Student: What is the starting design, and how does it sit on its target?

The target is a phosphotransferase system EIIB component type 2/3 domain-containing protein from Eubacteriales: MARAFKILSACGSGIATSSHVATSIRQGMADRGVNVEVRTCGVNEMSGLIDNVKPTIIVSTTSLESVRNVGDIKVMSGVPLLTGIGKNQFFDEMEGYLKSIS

The binder is a nanobody: EVQLAESGGGLVEPGGSLRLSCAASGRISNLNAMGWGRQAPGKQRELVATIASNGPTKYVDSVKGRFTISRDNAKNTVYLQMNSLKPEDTAVYYCNALERDRSGDYIFSWGQGTQVTVSS

This is the structural model for those sequences.
Amino acid sequence: MARAFKILSACGSGIATSSHVATSIRQGMADRGVNVEVRTCGVNEMSGLIDNVKPTIIVSTTSLESVRNVGDIKVMSGVPLLTGIGKNQFFDEMEGYLKSIS
Amino acid sequence: EVQLAESGGGLVEPGGSLRLSCAASGRISNLNAMGWGRQAPGKQRELVATIASNGPTKYVDSVKGRFTISRDNAKNTVYLQMNSLKPEDTAVYYCNALERDRSGDYIFSWGQGTQVTVSS
């Protein structure tokens, strides 16, 4: 009965981009036995969702400079999940971080 | 945002070959990568092959040694040479492209798809 870590995934535009990233995170963490819940949003919605969701990790393919409340939340680039290049390293980093704080 | 047009799909017998093409046009930012995904009936879309603008390639394990991705930079076109085709390769194949705009934001786009059917 492990609780799910909350991941917030953002891109600047394009529903296909955010959906692909979210699906990849869910699958990659499931393959590694890490329980996650992934929410998607546009960058304009980030500040509100950060307050509401309190994510453990933000995954982004866009600049977060306009987002006022990122704080110390871990930020990871979603680009390796879009290309497949560096995908295993992405999952290694995410898994390692989540296990370090559990 | 880029427009992607796939071609080259069709019906082929097991062991056969097909070559897919995808032309990128329209309002194009910097193309960081182009590639292919596929979606079989009832399954999630998966990445198949990617070629980065600086040359590196990546393939899903199930197609390594059989599929080759290449690009023609002058034509903004990517190709997928598919050899030794198997029935499990049957899917709609989608071209994809990763752009980076002047703000540094990444834009990932999919084409409309081309059907590849491998049947005996």
């Amino acid at each position: 009965m492990a609780r799910a870590f909350k991941i917030l995934s953002a891109c600047g535009s394009g529903i296909a981009t955010s959906s692909h990233v979210a699906t990849s995170i869910r699958q990659g963490m499931a393959d590694r036995g890490v329980n996650v819940e992934v929410r998607t949003c546009g960058v304009n919605e980030m500040s509100g969702l950060i307050d509401n969701v309190k994510p453990t990790i933000i995954v982004s393919t866009t600049s977060l400079e306009s987002v006022r409340n990122v704080g110390d939340i871990k930020v990871m680039s979603g680009v390796p999940l879009l290309t497949g290049i560096g995908k295993n390293q992405f999952f290694d980093e995410m898994e390692g971080y989540l296990k370090s704080i559990s | 945002e880029v427009q992607l047009a796939e071609s080259g799909g069709g019906l082929v017998e097991p062991g056969g070959s097909l070559r897919l093409s995808c032309a990128a046009s329209g309002r194009i930012s910097n193309l960081n990568a182009m590639g292919w995904g596929r979606q079989a009936p009832g399954k999630q879309r998966e990445l198949v092959a990617t070629i980065a603008s600086n040359g590196p390639t990546k393939y899903v394990d199930s197609v390594k040694g059989r599929f080759t991705i290449s690009r023609d930079n002058a034509k903004n076109t990517v190709y997928l040479q598919m050899n030794s085709l198997k029935p499990e390769d049957t899917a709609v194949y989608y071209c994809n492209a990763l752009e980076r705009d002047r703000s540094g934001d990444y834009i990932f786009s999919w084409g409309q798809g081309t059907q590849v059917t491998v049947s005996s």

Tutor: All structures and binding effects here are computed, with nothing measured. Numbering runs sequentially along each chain, without an antibody scheme. The binder's CDR3 lies against target T17, H20, T61 to S63, V79 and L82. Its CDR2 reaches target T83, while framework residues L47 and W110 rest on target H20.

Student: The first mutant combines T57I and D105E. In the binder, T57 of CDR2 has no lasting contact, while D105 of CDR3 hydrogen-bonds to target T62 and the S63 backbone. What happens?

Tutor: The pair is predicted to be neutral, so the start remains the incumbent, our running best. I57 finds no steady partner either. The longer E105 still touches T62 but bonds to the backbone of target G12 and S13, apparently an even trade.

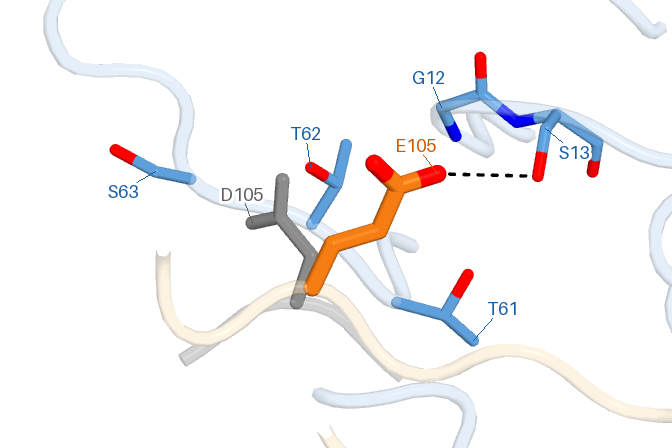
D105E beside target G12, S13 and T61 to S63, with the old side chain gray, the new one orange and target residues blue. These views use one predicted model apiece and draw its polar contacts as dashes; the text follows the consensus of the predictions, so the two can differ.

Student: Binder L98, in CDR3, leans on target L82. What about L98I?

Tutor: It scores below the incumbent. Isoleucine touches both L82 and T83, so the contacts don't explain the drop.

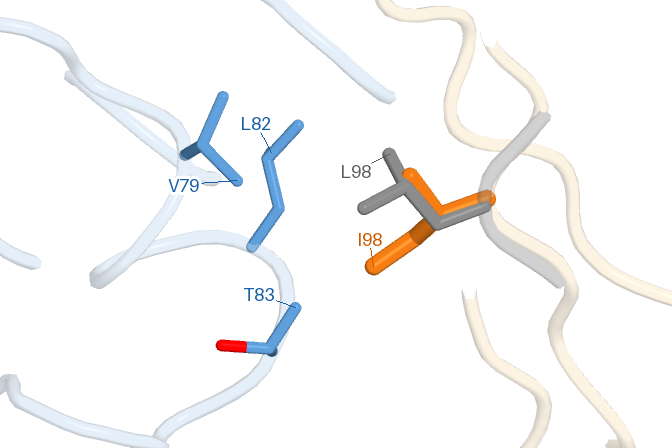
L98I with target V79, L82 and T83.

Student: And D105E alone, changing the partner of target T62 and S63?

Tutor: It scores level with the incumbent. Glutamate moves to target G12 and S13, hydrogen-bonding to the latter, so either loop seems to accommodate an acid.

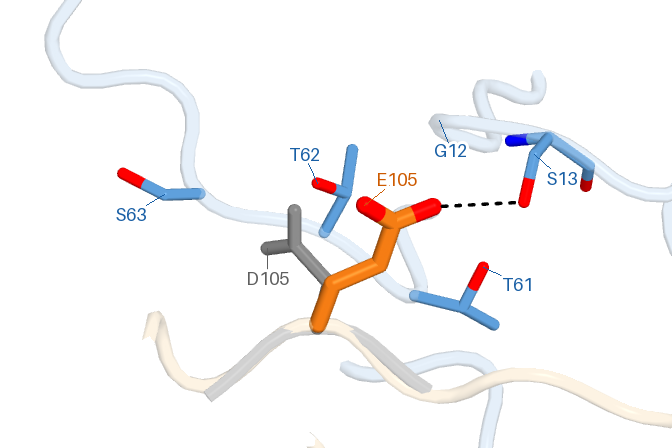
D105E with target G12, S13 and T61 to S63.

Student: Next come A52L, K58N and F108L together. In CDR2, A52 grazes target I85, and K58 grazes G84 and I85. In CDR3, F108 sits against target T17, H20 and L82, its backbone bonded to T17.

Tutor: This mutant is predicted to stabilize the complex and becomes the incumbent. L52 and N58 both pack against I85, N58 bonds to the G84 backbone, and L108 keeps the phenylalanine's contacts. Binder Q44 also meets target T23, while D105 loses its packing with T62. Better coverage of I85 may matter, but this mutant alone cannot divide the credit.

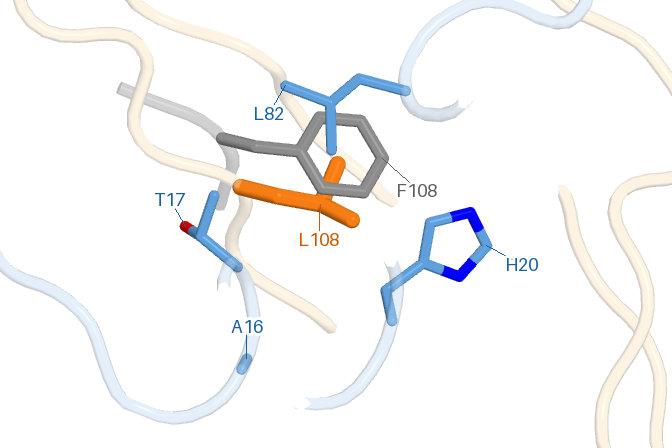
F108L with target A16, T17, H20 and L82.

Student: What does the reversal L52A do, given that leucine rests on target I85?

Tutor: It is expected to hurt. Alanine hardly reaches I85, and binder Q44 and L108 lose their packing with T23 and T17. Leucine therefore seems to contribute in its own right, probably by burying the greasy I85 side chain.

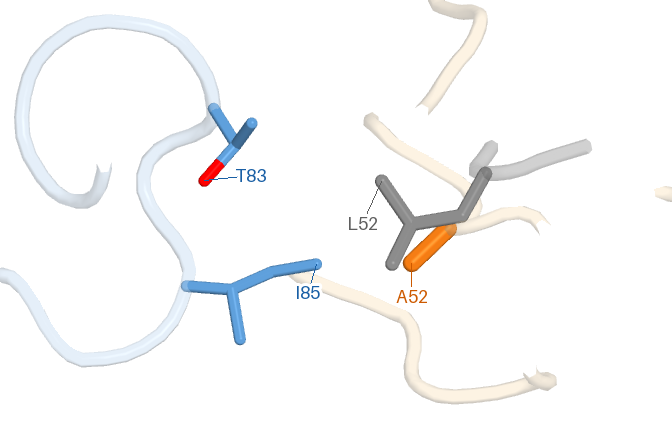
L52A with target T83 and I85.

Student: Binder N32, in CDR1, makes no regular contact. How does N32Y fare?

Tutor: It scores above the incumbent and replaces it. Tyrosine only brushes target V79 and T83, and the Q44 contact with T23 disappears. The ring may shelter the edge of this patch, though such light contacts explain little.

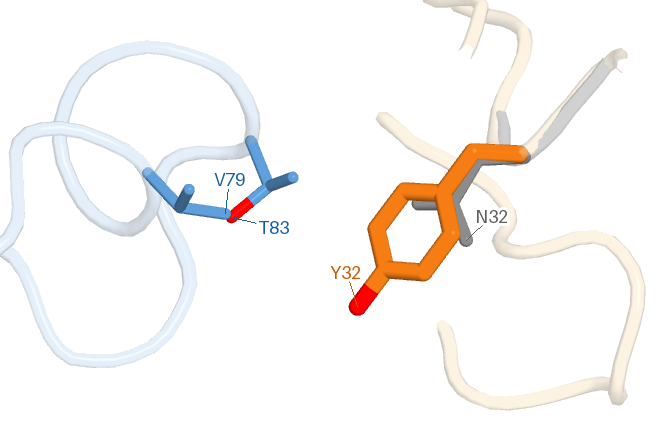
N32Y with target V79 and T83.

Student: Binder T50, in CDR2, nestles against target T83 and hydrogen-bonds to its backbone. What about T50L?

Tutor: It is predicted to destabilize the complex severely. Leucine still touches T83 but has no hydroxyl to make the bond. Binder L52 loses contact with T83, although Y106 gains L82. A missing bond combined with crowding is a plausible cause.

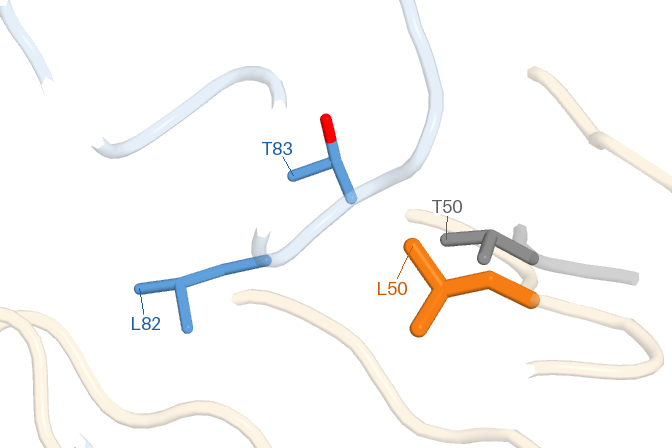
T50L with target L82 and T83.

Student: What if L98, the neighbor of target L82, undergoes L98T?

Tutor: That is predicted to be neutral, and leucine stays. Threonine scarcely touches L82, but binder Y32 settles onto V79 and T83, and D105 onto T62, perhaps compensating.

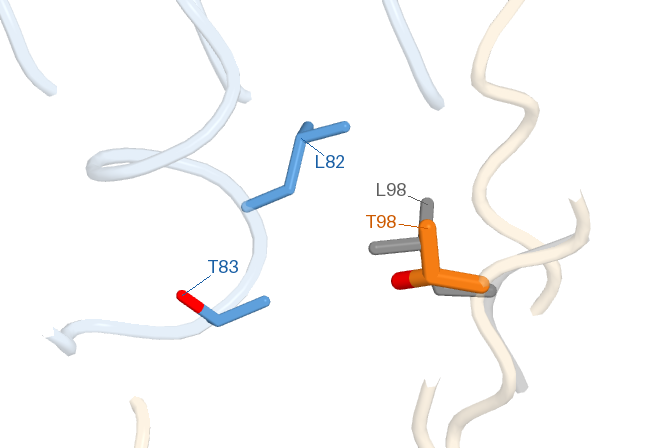
L98T with target L82 and T83.

Student: And T50G, at the threonine bonded to target T83?

Tutor: This mutant scores below the incumbent. Glycine holds no contact, binder L47 loses T83, and N58 shifts its bond from the G84 backbone to that of T83. Both larger and smaller replacements drop the threonine's bond, suggesting that it matters, with leucine's bulk an extra cost.

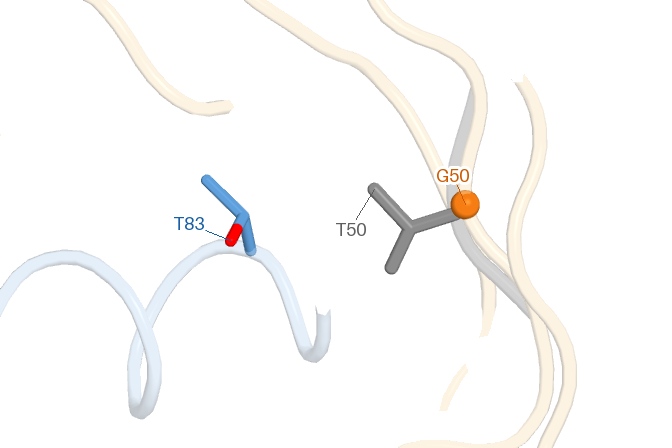
T50G with target T83.

Student: Binder L108 lies against target T17, H20 and L82, with a backbone bond to T17. What does L108T do?

Tutor: It is expected to hurt badly. No reliable binding arrangement emerges, so there are no new contacts to read. Since phenylalanine and leucine both fit, threonine is probably too short and polar for this spot.

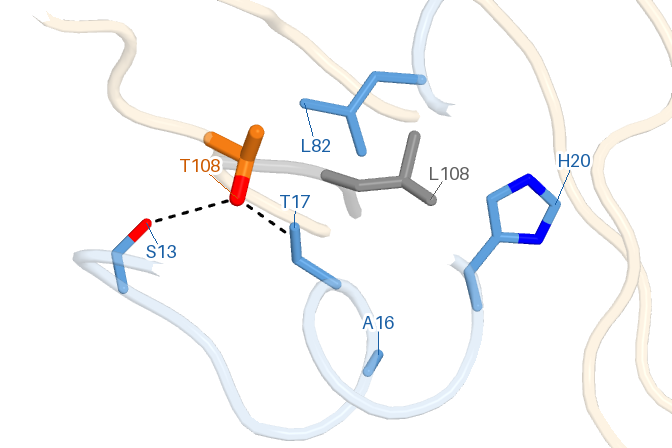
L108T with target S13, A16, T17, H20 and L82.

Student: Now N58Y with L98V. N58 touches target G84 and I85 and bonds to the G84 backbone, while L98 touches L82.

Tutor: Together they are predicted to be beneficial, and both enter the incumbent. Y58 lies across G84 and I85 and hydrogen-bonds to target K87. V98 keeps L82, and binder Y32 packs against T83. Tyrosine's reach and hydroxyl suit a nonpolar patch bordered by lysine, but neither mutation is isolated.

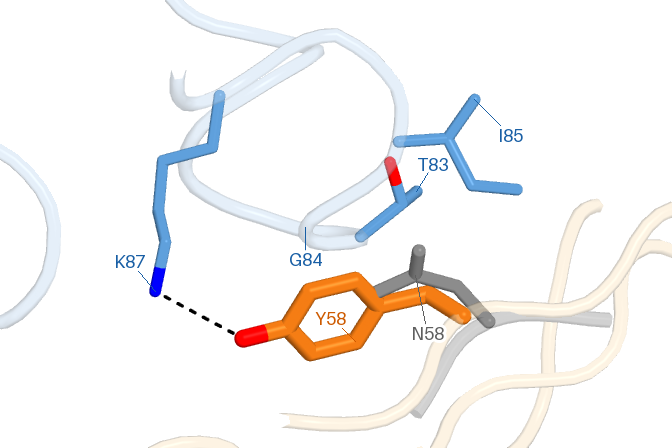
N58Y with target T83, G84, I85 and K87.

Student: What about Y32L, T50R and L108F together? Y32 covers target V79 and T83, T50 bonds to T83, and L108 contacts T17, H20 and L82.

Tutor: They score far below the incumbent, and the binder's placement becomes uncertain. I suspect the bulky, charged arginine, since position 50 resists other changes and F108 fits in the starting design. The other mutations could still share the blame.

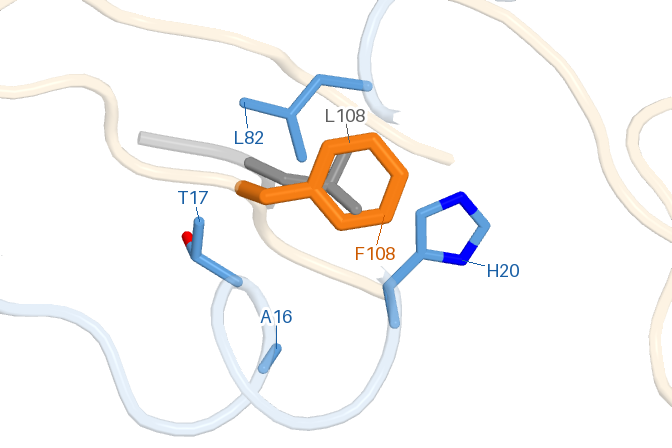
L108F with target A16, T17, H20 and L82.

Student: In this incumbent, D105 touches and bonds to target T62. How does D105E do here?

Tutor: It is predicted to be neutral, so aspartate stays. Glutamate touches G12 and T62 and bonds to the G12 and S13 backbone and the S13 side chain. Those extra bonds may merely offset the lost one and a more flexible side chain.

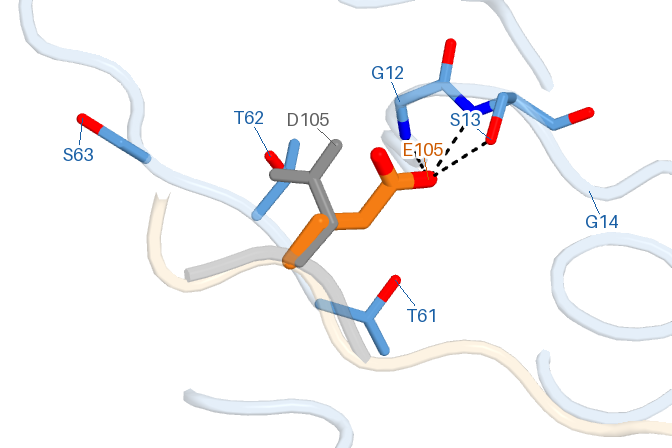
D105E with target G12 to G14 and T61 to S63.

Student: Next is L52T with D105E and I107L. L52 covers target T83 and I85, D105 bonds to T62, and I107 in CDR3 skims S13 and T17.

Tutor: The combination scores about the same as the incumbent and is not kept. T52 only grazes I85, and binder Y58 loses its packing there. E105 bonds to the G12 and S13 backbone, while L107 lightly touches S13, G14 and T17. Thinner coverage of I85 is tolerated here, though gains and losses could be cancelling.

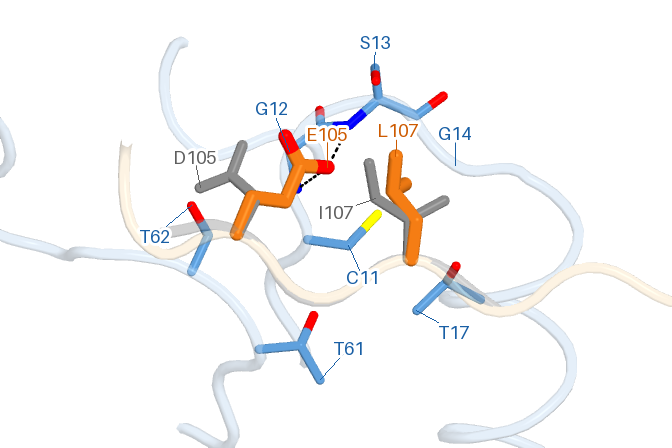
D105E and I107L with target C11 to G14, T17, T61 and T62.

Student: And D105Y, at that same partner of target T62?

Tutor: It is predicted to be deleterious. The ring rests against G12 and T62 without hydrogen bonds. These loops offer hydroxyl and backbone amide groups, which probably suit a carboxylate better.

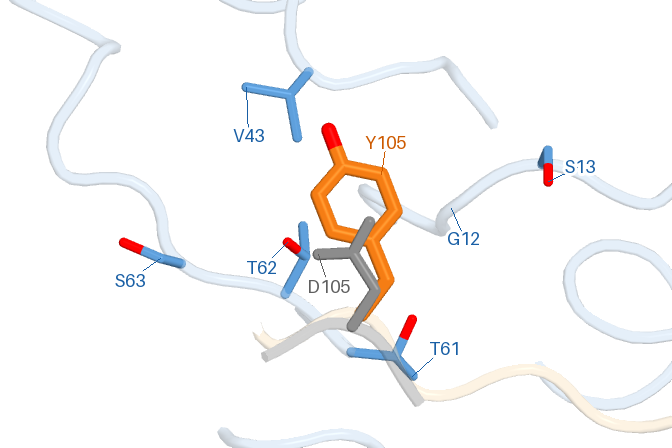
D105Y with target G12, S13, V43 and T61 to S63.

Student: Binder Y106, in CDR3, contacts target V79 and pairs backbone to backbone with T61. What about Y106F?

Tutor: It is expected to make no real difference, and tyrosine stays. Phenylalanine preserves both contacts, so the hydroxyl appears dispensable.

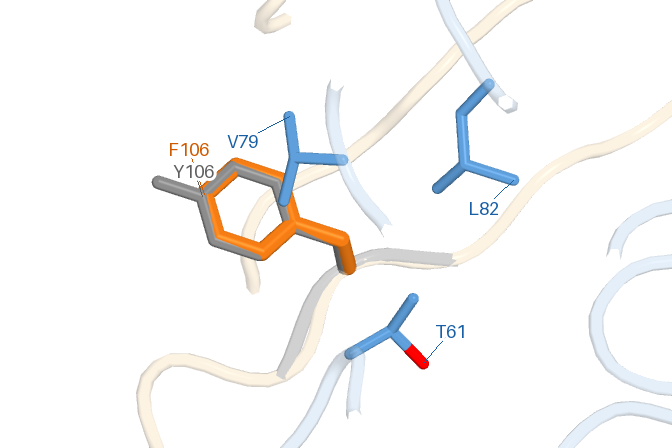
Y106F with target T61, V79 and L82.

Student: Which design comes out best overall?

Tutor: The one carrying N32Y, A52L, K58Y, L98V and F108L. It scores far above the start, with a confidently predicted interface.

Its sequence is: EVQLAESGGGLVEPGGSLRLSCAASGRISNLYAMGWGRQAPGKQRELVATILSNGPTYYVDSVKGRFTISRDNAKNTVYLQMNSLKPEDTAVYYCNAVERDRSGDYILSWGQGTQVTVSS

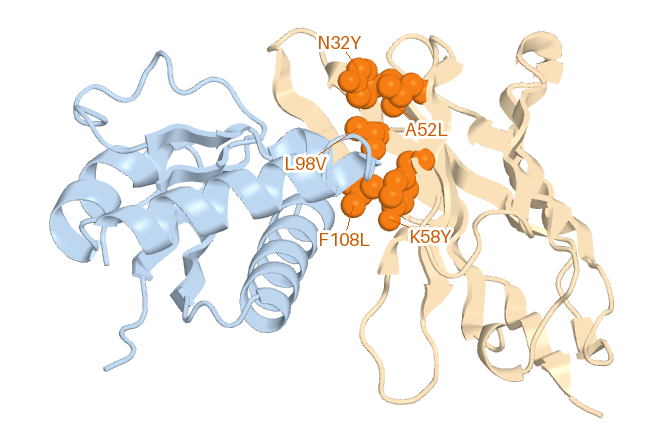
The final complex, with the target pale blue, the binder pale orange and side chains that differ from the start as orange spheres.

Student: So what does this target want from a binder?

Tutor: The predictions favor nonpolar coverage held in place by a few hydrogen bonds. Binder position 50 wants threonine, bonded to the target T83 backbone, and position 108 wants a sizeable hydrophobe against T17, H20 and L82, with binder L47 also on H20.

They also favor tyrosine at 32 over target V79 and T83, and leucine over alanine at 52 beside I85. Tyrosine at 58, reaching target K87, and valine at 98, against L82, are supported only as a pair. Either acid serves at 105, and either tyrosine or phenylalanine at 106, whose backbone pairs with target T61.

They argue against leucine, glycine and probably arginine at 50, threonine at 108, isoleucine at 98 and tyrosine at 105.